# Variants of a minibinder against a bacterial transport-associated OB type 1 domain-containing protein

The target was a bacterial transport-associated OB type 1 domain-containing protein.

Target sequence: MNKIIAEVQEINETEIVTYIHVNSGDTVLHLTKSKKPAWLHVGDKVSCSFQEGAVCMSKDCPGKLSIENILPVQLKNVRKCDSLCELTLESKMGKIVSLITANAYDDLELHEGCEAMVLLRGVDISLDPILVPMKAGSF

Starting binder sequence: PSVKEIFMEKVDEQLLILKRKLSKKEREENKLYILKKLKGMNDADKIEYAEDVFNVLYNFAKENGFSDKDLQKLINSEIEFLKAVQ

Predicted complex (target, then binder):
Amino acid sequence: MNKIIAEVQEINETEIVTYIHVNSGDTVLHLTKSKKPAWLHVGDKVSCSFQEGAVCMSKDCPGKLSIENILPVQLKNVRKCDSLCELTLESKMGKIVSLITANAYDDLELHEGCEAMVLLRGVDISLDPILVPMKAGSF
Amino acid sequence: PSVKEIFMEKVDEQLLILKRKLSKKEREENKLYILKKLKGMNDADKIEYAEDVFNVLYNFAKENGFSDKDLQKLINSEIEFLKAVQ
Repeated sequence: MNKIIAEVQEINETEIVTYIHVNSGDTVLHLTKSKKPAWLHVGDKVSCSFQEGAVCMSKDCPGKLSIENILPVQLKNVRKCDSLCELTLESKMGKIVSLITANAYDDLELHEGCEAMVLLRGVDISLDPILVPMKAGSF
Repeated sequence: PSVKEIFMEKVDEQLLILKRKLSKKEREENKLYILKKLKGMNDADKIEYAEDVFNVLYNFAKENGFSDKDLQKLINSEIEFLKAVQ
């Protein structure tokens, strides 16, 4: 489970969905929710969490996508098992872990030290209250 | 007792279960933060928030290697909260 501490910048409610923008340092994350959490206000510190399997990879800058979060990263470490690769990535928000298939890793021609892009859907990010004063990048 | 009072009682209980990994200062800061957020909520919103709070504490316990017994204590505490606010 990836966890990023952020601050709510904007909440836009529509009839069907709520769009939430949060800041983690200089990085803006876009979240999409079916309903605004009752406790959520602009300016709140929040915990954003997302599964390693929800962190998709692109070797190059992708074209037009419906995916809201496209973040530059550097691949720091690879743990390759039979069918899976665990990627430790460095971003401006700190450490992100991605879990992809070994075939995807090979097809993308990824290697330790390379630059890449993270693709993360706004619907795959969970939003939780902050329950402790946490150090940056910690929860 | 009010929903607020029942909620804060269960929060205190759940945070105490986590004392091996949350200092007294951290537990008090959590309680104060939660109490501040409850201002202005109706009872239905308080119950929704309480469930989100529980999920965060439960996941924290799992990620920090708390025993199945302690995880069950957290679940039982939440069940008793839900019974009390019906």

Nothing was tested at the bench; all structures and effects on binding are a model's predictions.

## 1. Asp52 to Trp

Binder Asp52, on helix 3, was changed to Trp. The aspartate had hydrogen-bonded to target Trp39 and rested against target Pro129. The modelled interface deteriorated, and the starting design remained the current lead. No reliable binding pose emerged, possibly because an indole ring was too large for the space beside these residues.

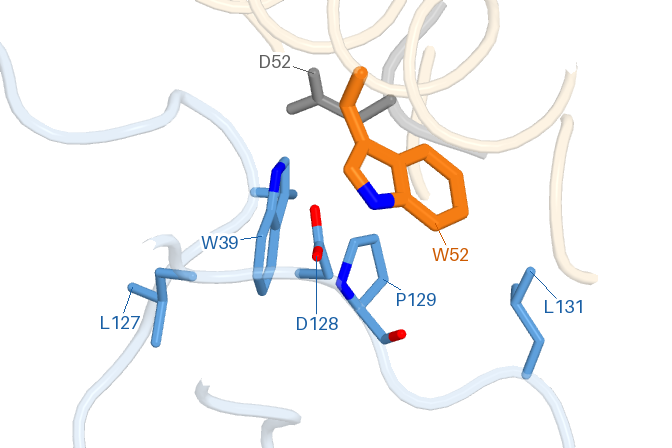
Asp52 to Trp overlaid on the earlier design's pose, with the old side chain in gray, the new one in orange, and target residues including Trp39 and Pro129 in blue. Throughout, dashed lines are the polar contacts of just the one model drawn; the description keeps to bonds found in a majority of the models.

## 2. Lys37 to Arg

On binder helix 2, Lys37 was replaced by Arg. The lysine had lain against target Trp39, hydrogen-bonded to its backbone and to target His41, and formed a salt bridge with target Asp44. With arginine, the modelled interface deteriorated. The binder could not be placed with confidence despite keeping its charge, suggesting that the longer, flat-ended side chain fitted these partners less well.

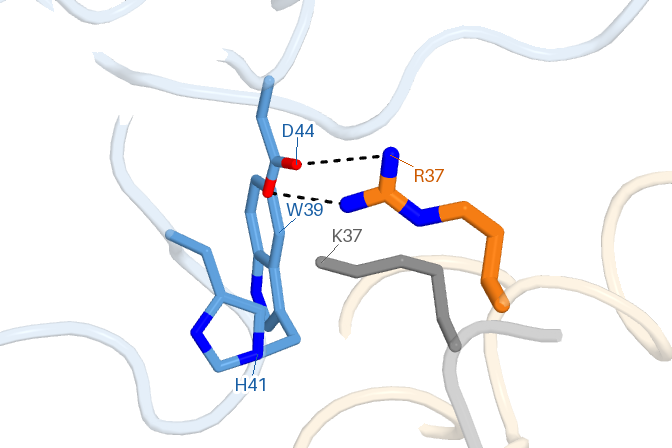
Lys37 to Arg, with target Trp39, His41 and Asp44.

## 3. Val53 to Tyr

Val53 of binder helix 3, which only grazed target Leu131, was mutated to Tyr. The modelled interface deteriorated relative to the current lead. The variant had no dependable pose; a phenol ring may have needed more room than this position offered.

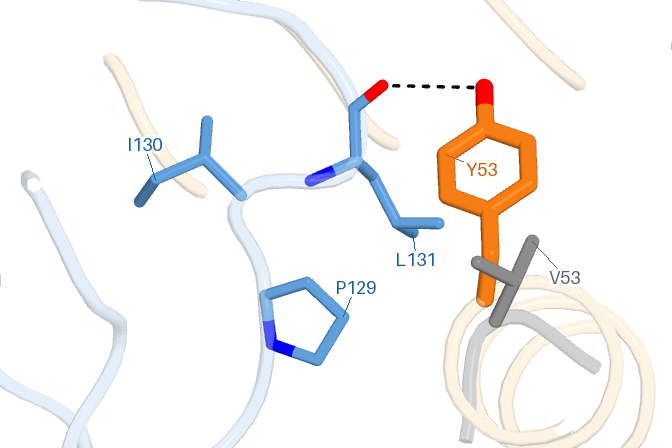
Val53 to Tyr, beside target Pro129, Ile130 and Leu131.

## 4. Lys37 to Arg and Tyr49 to Lys

This variant combined two binder mutations, Lys37 to Arg and Tyr49 to Lys. Lys37 had engaged target Trp39, His41 and Asp44, while Tyr49, on helix 3, had leaned on target Trp39 and Pro129. The modelled interface deteriorated, and neither mutation was kept. The pose was uncertain. Because Arg37 had been unfavorable alone, the effect of Lys49 could not be separated.

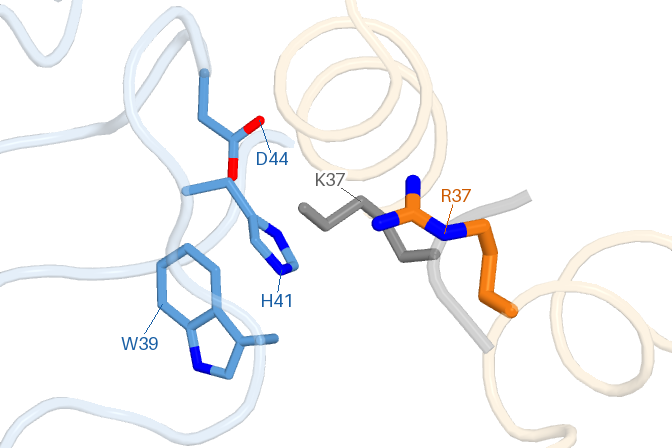
Lys37 to Arg overlaid on the earlier design's pose, with target Trp39, His41 and Asp44.

## 5. Tyr33 to Val

Binder Tyr33, on helix 2, was changed to Val. Its contact with target Lys45 and Ile130 had been marginal. The modelled interface improved, and this variant became the current lead. Val33 merely brushed target Ile130 and Leu131, so the contacts did not explain the gain. A compact nonpolar side chain may simply have been easier to accommodate there.

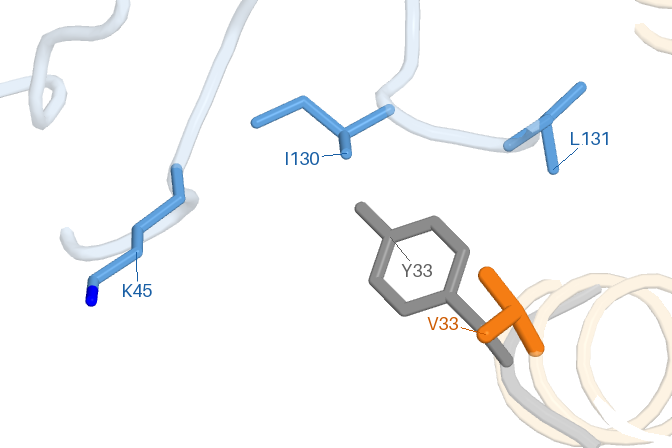
Tyr33 to Val, with target Lys45, Ile130 and Leu131.

## 6. Met41 to Val and Glu48 to Asp

Met41 to Val, in a binder loop, was paired with Glu48 to Asp on helix 3. Met41 had rested on target Trp39. Glu48 had formed a salt bridge with target Lys35 and met target Ala38 through packing and a backbone hydrogen bond. The modelled interface deteriorated sharply, and the pair was discarded. No convincing pose remained. Either shortened side chain might have fallen out of reach of its partners, but neither could be singled out.

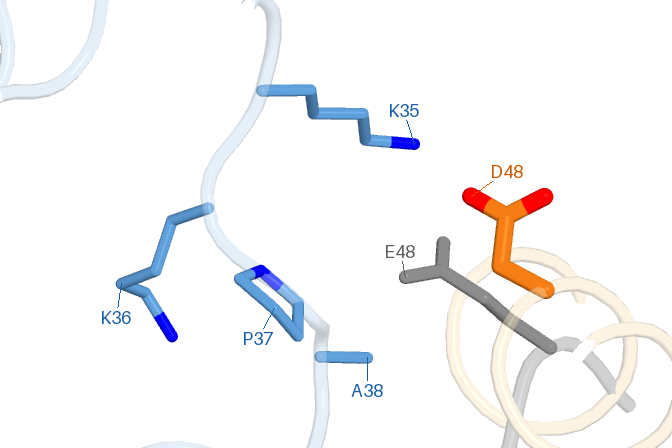
Glu48 to Asp overlaid on the earlier design's pose, near target Lys35 and Ala38.

## 7. Lys37 to Ala and Leu57 to Met

The binder next received Lys37 to Ala and Leu57 to Met. In the current lead, Lys37 bonded to the target's Trp39 backbone, His41 and Asp44, whereas Leu57, on helix 3, had no persistent target contact. The modelled interface deteriorated. Neither new residue touched the target consistently, and binder Glu48 lost its packing against target Ala38. Removal of the lysine's polar bonds was a plausible cause, although a contribution from Met57 could not be excluded.

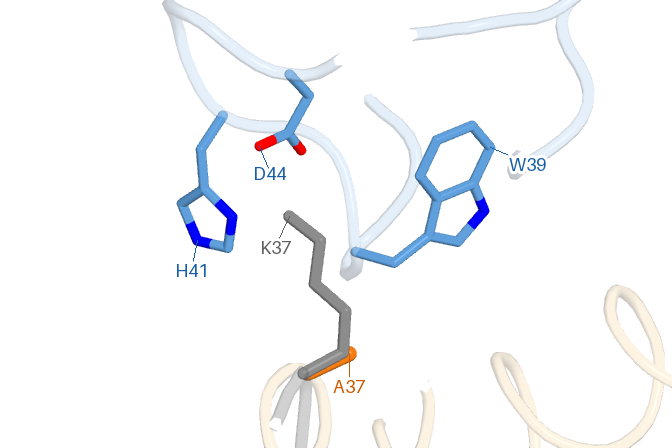
Lys37 to Ala, with target Trp39, His41 and Asp44.

## 8. Asn30 to Val

Asn30 of binder helix 2, which sat against target Leu131, was mutated to Val. The modelled interface improved, making this variant, which also carried Val33, the current lead. Val30 contacted the same leucine. The benefit probably came from facing a hydrophobic target side chain with hydrocarbon instead of a polar amide, which is costly to remove from water.

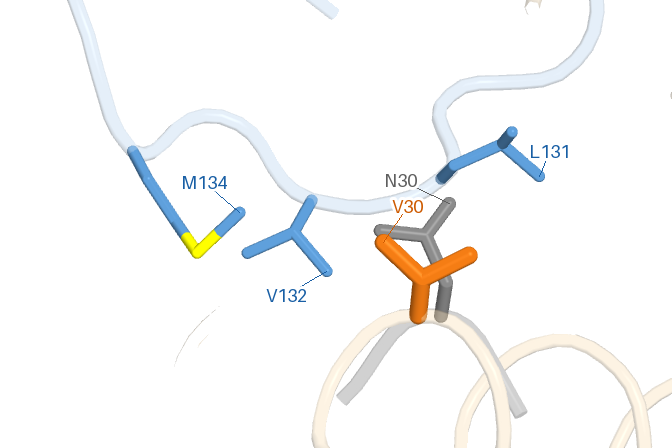
Asn30 to Val, beside target Leu131, Val132 and Met134.

## 9. Lys37 to Tyr

Binder Lys37 was changed to Tyr. In the current lead it lay along target Trp39, hydrogen-bonded to that residue's backbone and paired with target Asp44. A large deterioration of the modelled interface followed. The variant could not be positioned reliably, consistent with a rigid, neutral ring being a poor substitute for a flexible side chain reaching toward a carboxylate.

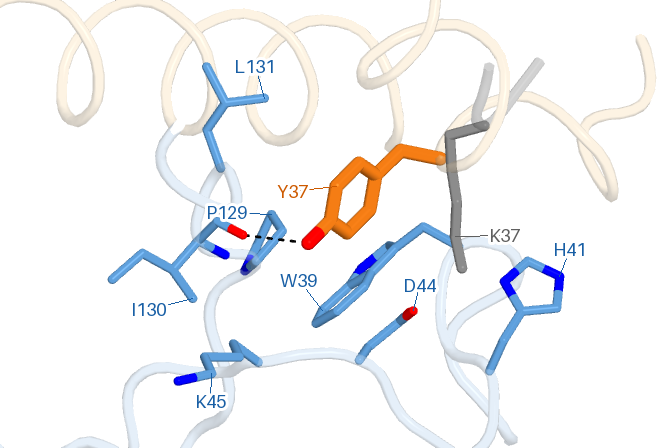
Lys37 to Tyr, among target residues including Trp39, His41 and Asp44.

## 10. Tyr49 to Val

Binder Tyr49, which packed against target Trp39 and Pro129, was replaced by Val. The modelled interface deteriorated severely, so the tyrosine stayed. No trustworthy pose was obtained. Aromatic rings pack well with both tryptophan and proline, and valine was probably too short to span the two.

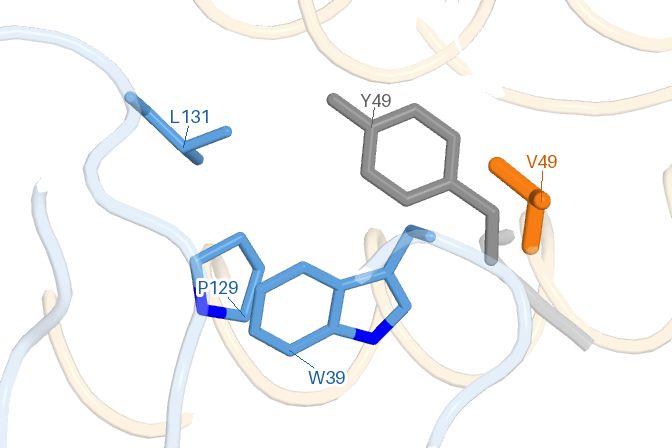
Tyr49 to Val overlaid on the earlier design's pose, with target Trp39, Pro129 and Leu131.

## 11. Lys21 to Gly and Asp52 to Ala

Lys21 to Gly, on binder helix 1, was combined with Asp52 to Ala. The backbone of Lys21 had hydrogen-bonded to target Lys135, and Asp52 had hydrogen-bonded to target Trp39 while touching target Pro129. The modelled interface improved greatly, and both mutations joined Val30 and Val33 in the current lead.

Ala52 nestled against target Trp39 and Pro129. Gly21 scarcely reached target Lys135, which now contacted binder Phe60. A methyl group may have suited the largely nonpolar surface better than a carboxylate, and glycine may have let the end of helix 1 adjust. Neither mutation was made alone, so the gain belonged to the pair.

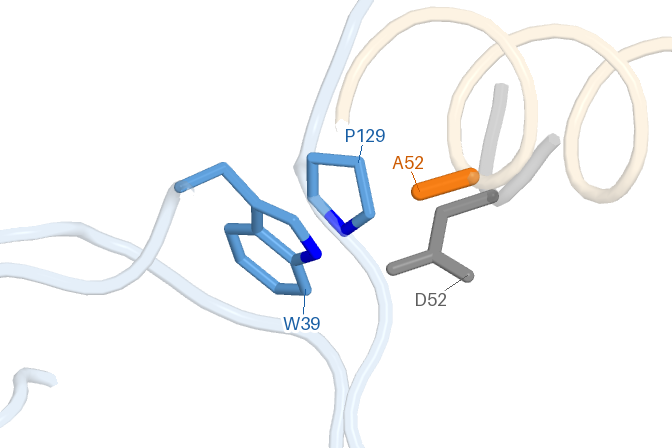
Asp52 to Ala, with target Trp39 and Pro129.

## 12. Glu48 to Phe and Val56 to Leu

Two mutations were made on binder helix 3, Glu48 to Phe and Val56 to Leu. Glu48 had touched target Ala38 and hydrogen-bonded to its backbone; Val56 had sat among target Asp128, Pro129, Leu131 and Phe139. The modelled interface deteriorated greatly. The binder's placement became uncertain. A phenylalanine side chain cannot make the glutamate's hydrogen bond, and leucine may have crowded its neighbors, so either change could have contributed.

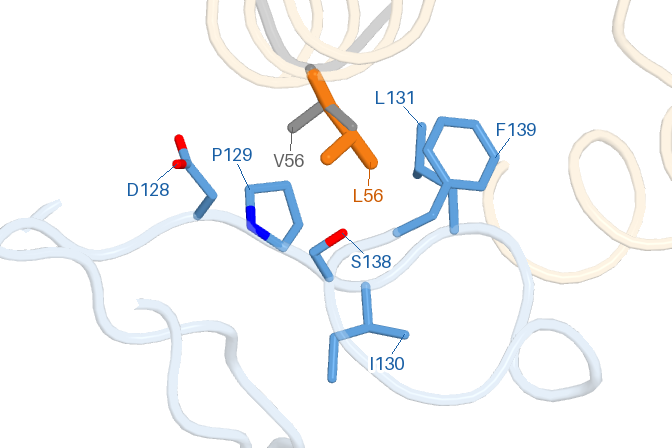
Val56 to Leu overlaid on the earlier design's pose, near target Asp128, Pro129, Leu131 and Phe139.

## 13. Val33 to Leu

Binder Val33, by now packed against target Leu131 and Pro133, was mutated to Leu. The modelled interface deteriorated, and valine was retained. Leu33 kept target Leu131 but lost Pro133. Elsewhere, binder Leu22 gained contact with target Val132, while binder Leu57 parted from target Leu131. Since tyrosine had also fared worse than valine here, the position appeared to prefer a compact side chain.

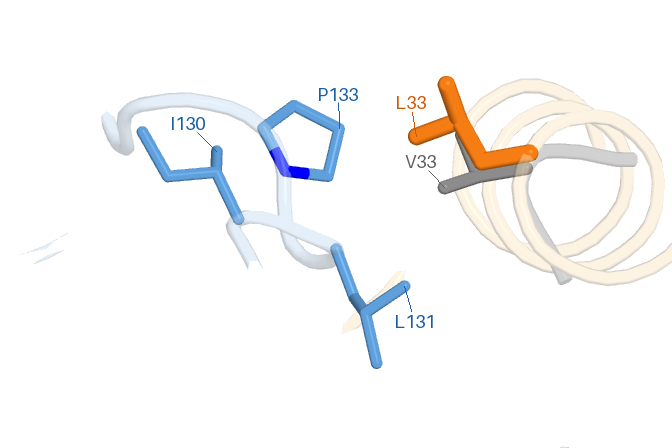
Val33 to Leu, beside target Ile130, Leu131 and Pro133.

## 14. Phe60 to Tyr

Phe60 of binder helix 3, in contact with target Lys135 and Phe139, was changed to Tyr. The modelled interface held roughly steady, and the current lead was kept. Tyr60 packed only against target Phe139, which binder Val30 now also reached. The hydroxyl seemed tolerated, perhaps because the gained and lost contacts offset each other.

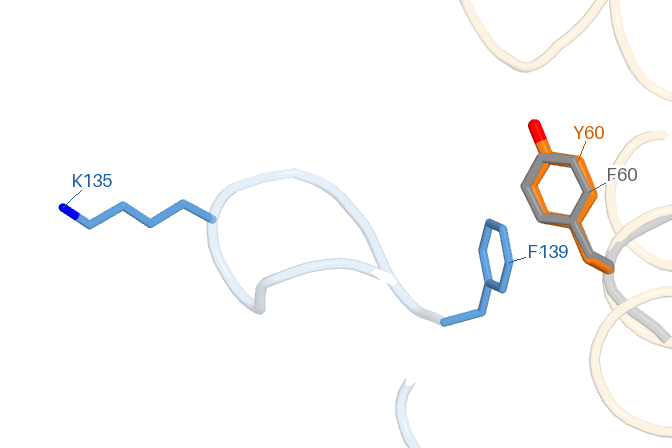
Phe60 to Tyr, with target Lys135 and Phe139.

## 15. Glu48 to His

Binder Glu48 was replaced by His. The glutamate had rested against target Ala38 and hydrogen-bonded to its backbone. In this variant the modelled interface deteriorated. His48 preserved the packing without the hydrogen bond, suggesting that a carboxylate at glutamate's reach suited this stretch of target backbone.

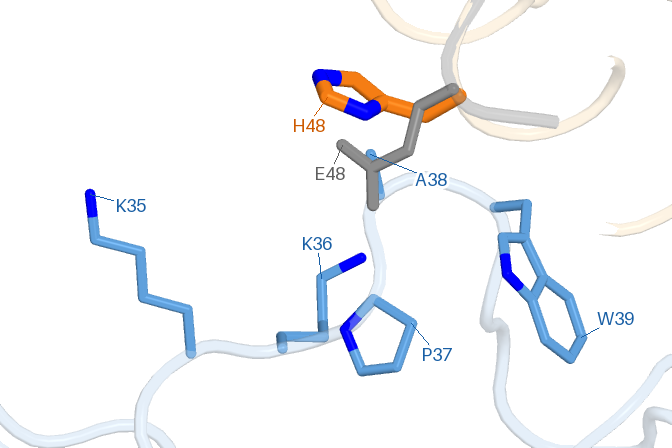
Glu48 to His, alongside target residues Lys35 through Trp39.

## 16. Val56 to Ile

Binder Val56, surrounded by target Asp128, Pro129, Leu131 and Phe139, was mutated to Ile. The modelled interface deteriorated sharply. Ile56 touched the same target residues, but binder Leu57 lost contact with target Leu131. In a snug site, even one added methylene group may have disturbed neighboring packing, a reading also compatible with the variant containing Leu56.

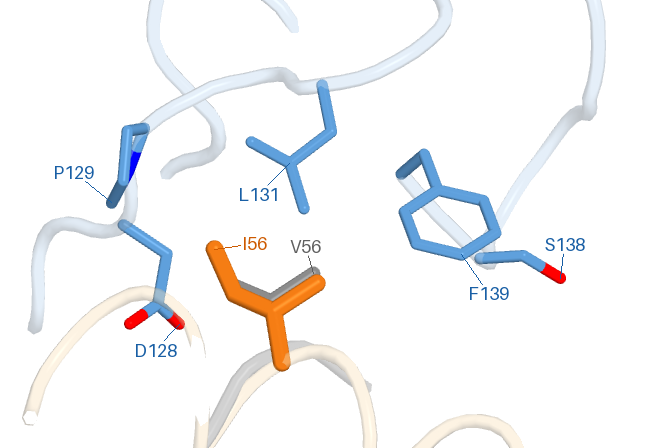
Val56 to Ile, among target Asp128, Pro129, Leu131 and Phe139.

## 17. Glu26 to Phe

Glu26, on binder helix 2, was changed to Phe. It had lain against target Val132 and Lys135, forming a salt bridge with the latter. The modelled interface deteriorated. Phe26 contacted target Val132 and Phe139, but the salt bridge disappeared, as did the contact between binder Phe60 and target Lys135. The ring's new packing apparently did not make up for introducing a bulky, uncharged group.

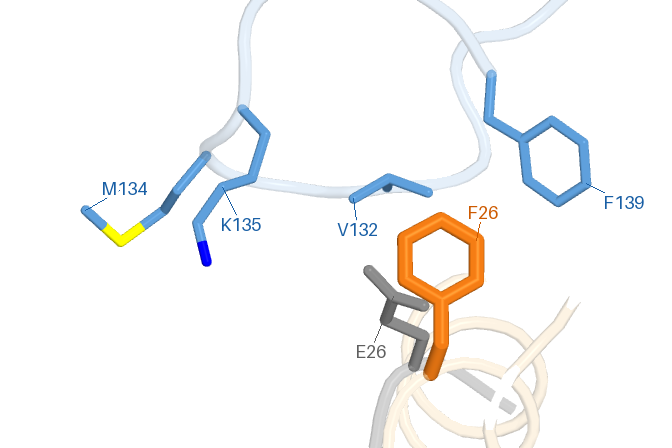
Glu26 to Phe, with target Val132, Met134, Lys135 and Phe139.

## 18. Glu26 to Asp

Binder Glu26, the neighbor of target Val132 and salt-bridge partner of target Lys135, was next mutated to Asp. The modelled interface was neither appreciably better nor worse, and glutamate stayed. Asp26 only skimmed target Val132, and neither it nor binder Phe60 engaged target Lys135. Those lysine contacts therefore seemed dispensable, at least with a small acidic residue here.

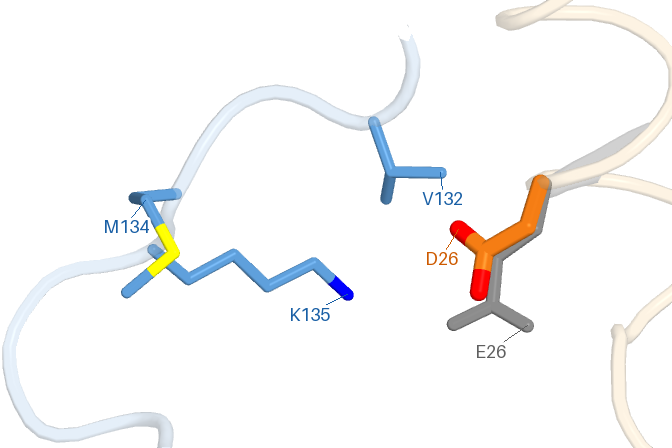
Glu26 to Asp, near target Val132, Met134 and Lys135.

## 19. Glu26 to Tyr

Binder Glu26, with its contacts to target Val132 and Lys135, was replaced by Tyr. Compared with the current lead, the modelled interface deteriorated. Tyr26 retained only target Val132, and binder Phe60 again lost target Lys135. Aspartate had shed the same lysine contacts without evident cost, so aromatic bulk or loss of negative charge was a likelier explanation for both ring substitutions.

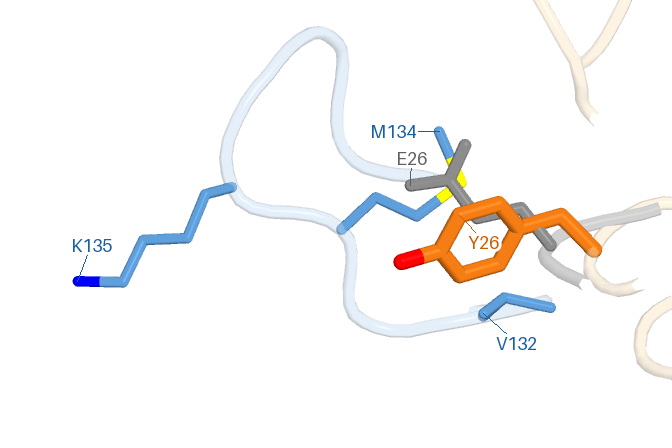
Glu26 to Tyr, beside target Val132, Met134 and Lys135.

## The final design and the target's preferences

The best design overall was variant 11, which carried Lys21 to Gly, Asn30 to Val, Tyr33 to Val and Asp52 to Ala. Its modelled interface was greatly improved over that of the starting design and was predicted with confidence.

Final binder sequence: PSVKEIFMEKVDEQLLILKRGLSKKEREEVKLVILKKLKGMNDADKIEYAEAVFNVLYNFAKENGFSDKDLQKLINSEIEFLKAVQ

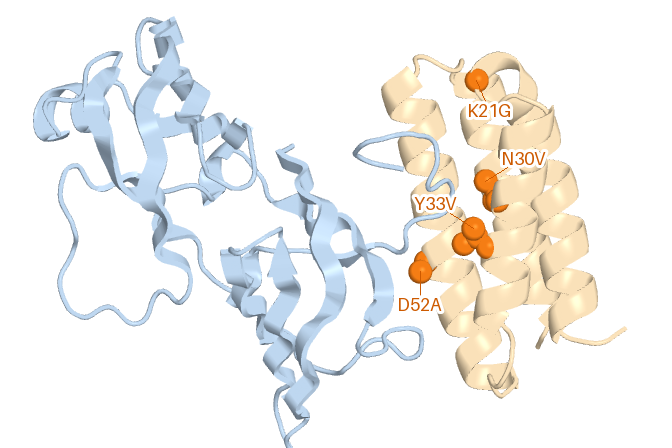
The whole final complex, with the target in pale blue, the binder in pale orange and the side chains that differ from the start as orange spheres.

The predictions favored a binder whose helices 2 and 3 covered target Trp39 and the hydrophobic stretch from Pro129 to Pro133. Around the tryptophan, they favored binder Lys37 for its bonds to target Trp39, His41 and Asp44, binder Glu48 for reaching the backbone of target Ala38, and the aromatic ring of binder Tyr49. Binder Met41 and the small Ala52 completed this patch, although the value of Met41, Ala52 and Gly21 was never isolated.

Around target Leu131, the predictions favored compact nonpolar side chains, with valine at binder positions 30, 33, 53 and 56. Near target Lys135 they allowed more freedom, accepting Glu or Asp at binder position 26 and Phe or Tyr at 60. They argued against replacing binder Lys37, Glu48 or Tyr49, against the aromatic rings tried at 26, 33, 52 and 53, and against enlarging the valine at 33 or 56 by even one carbon.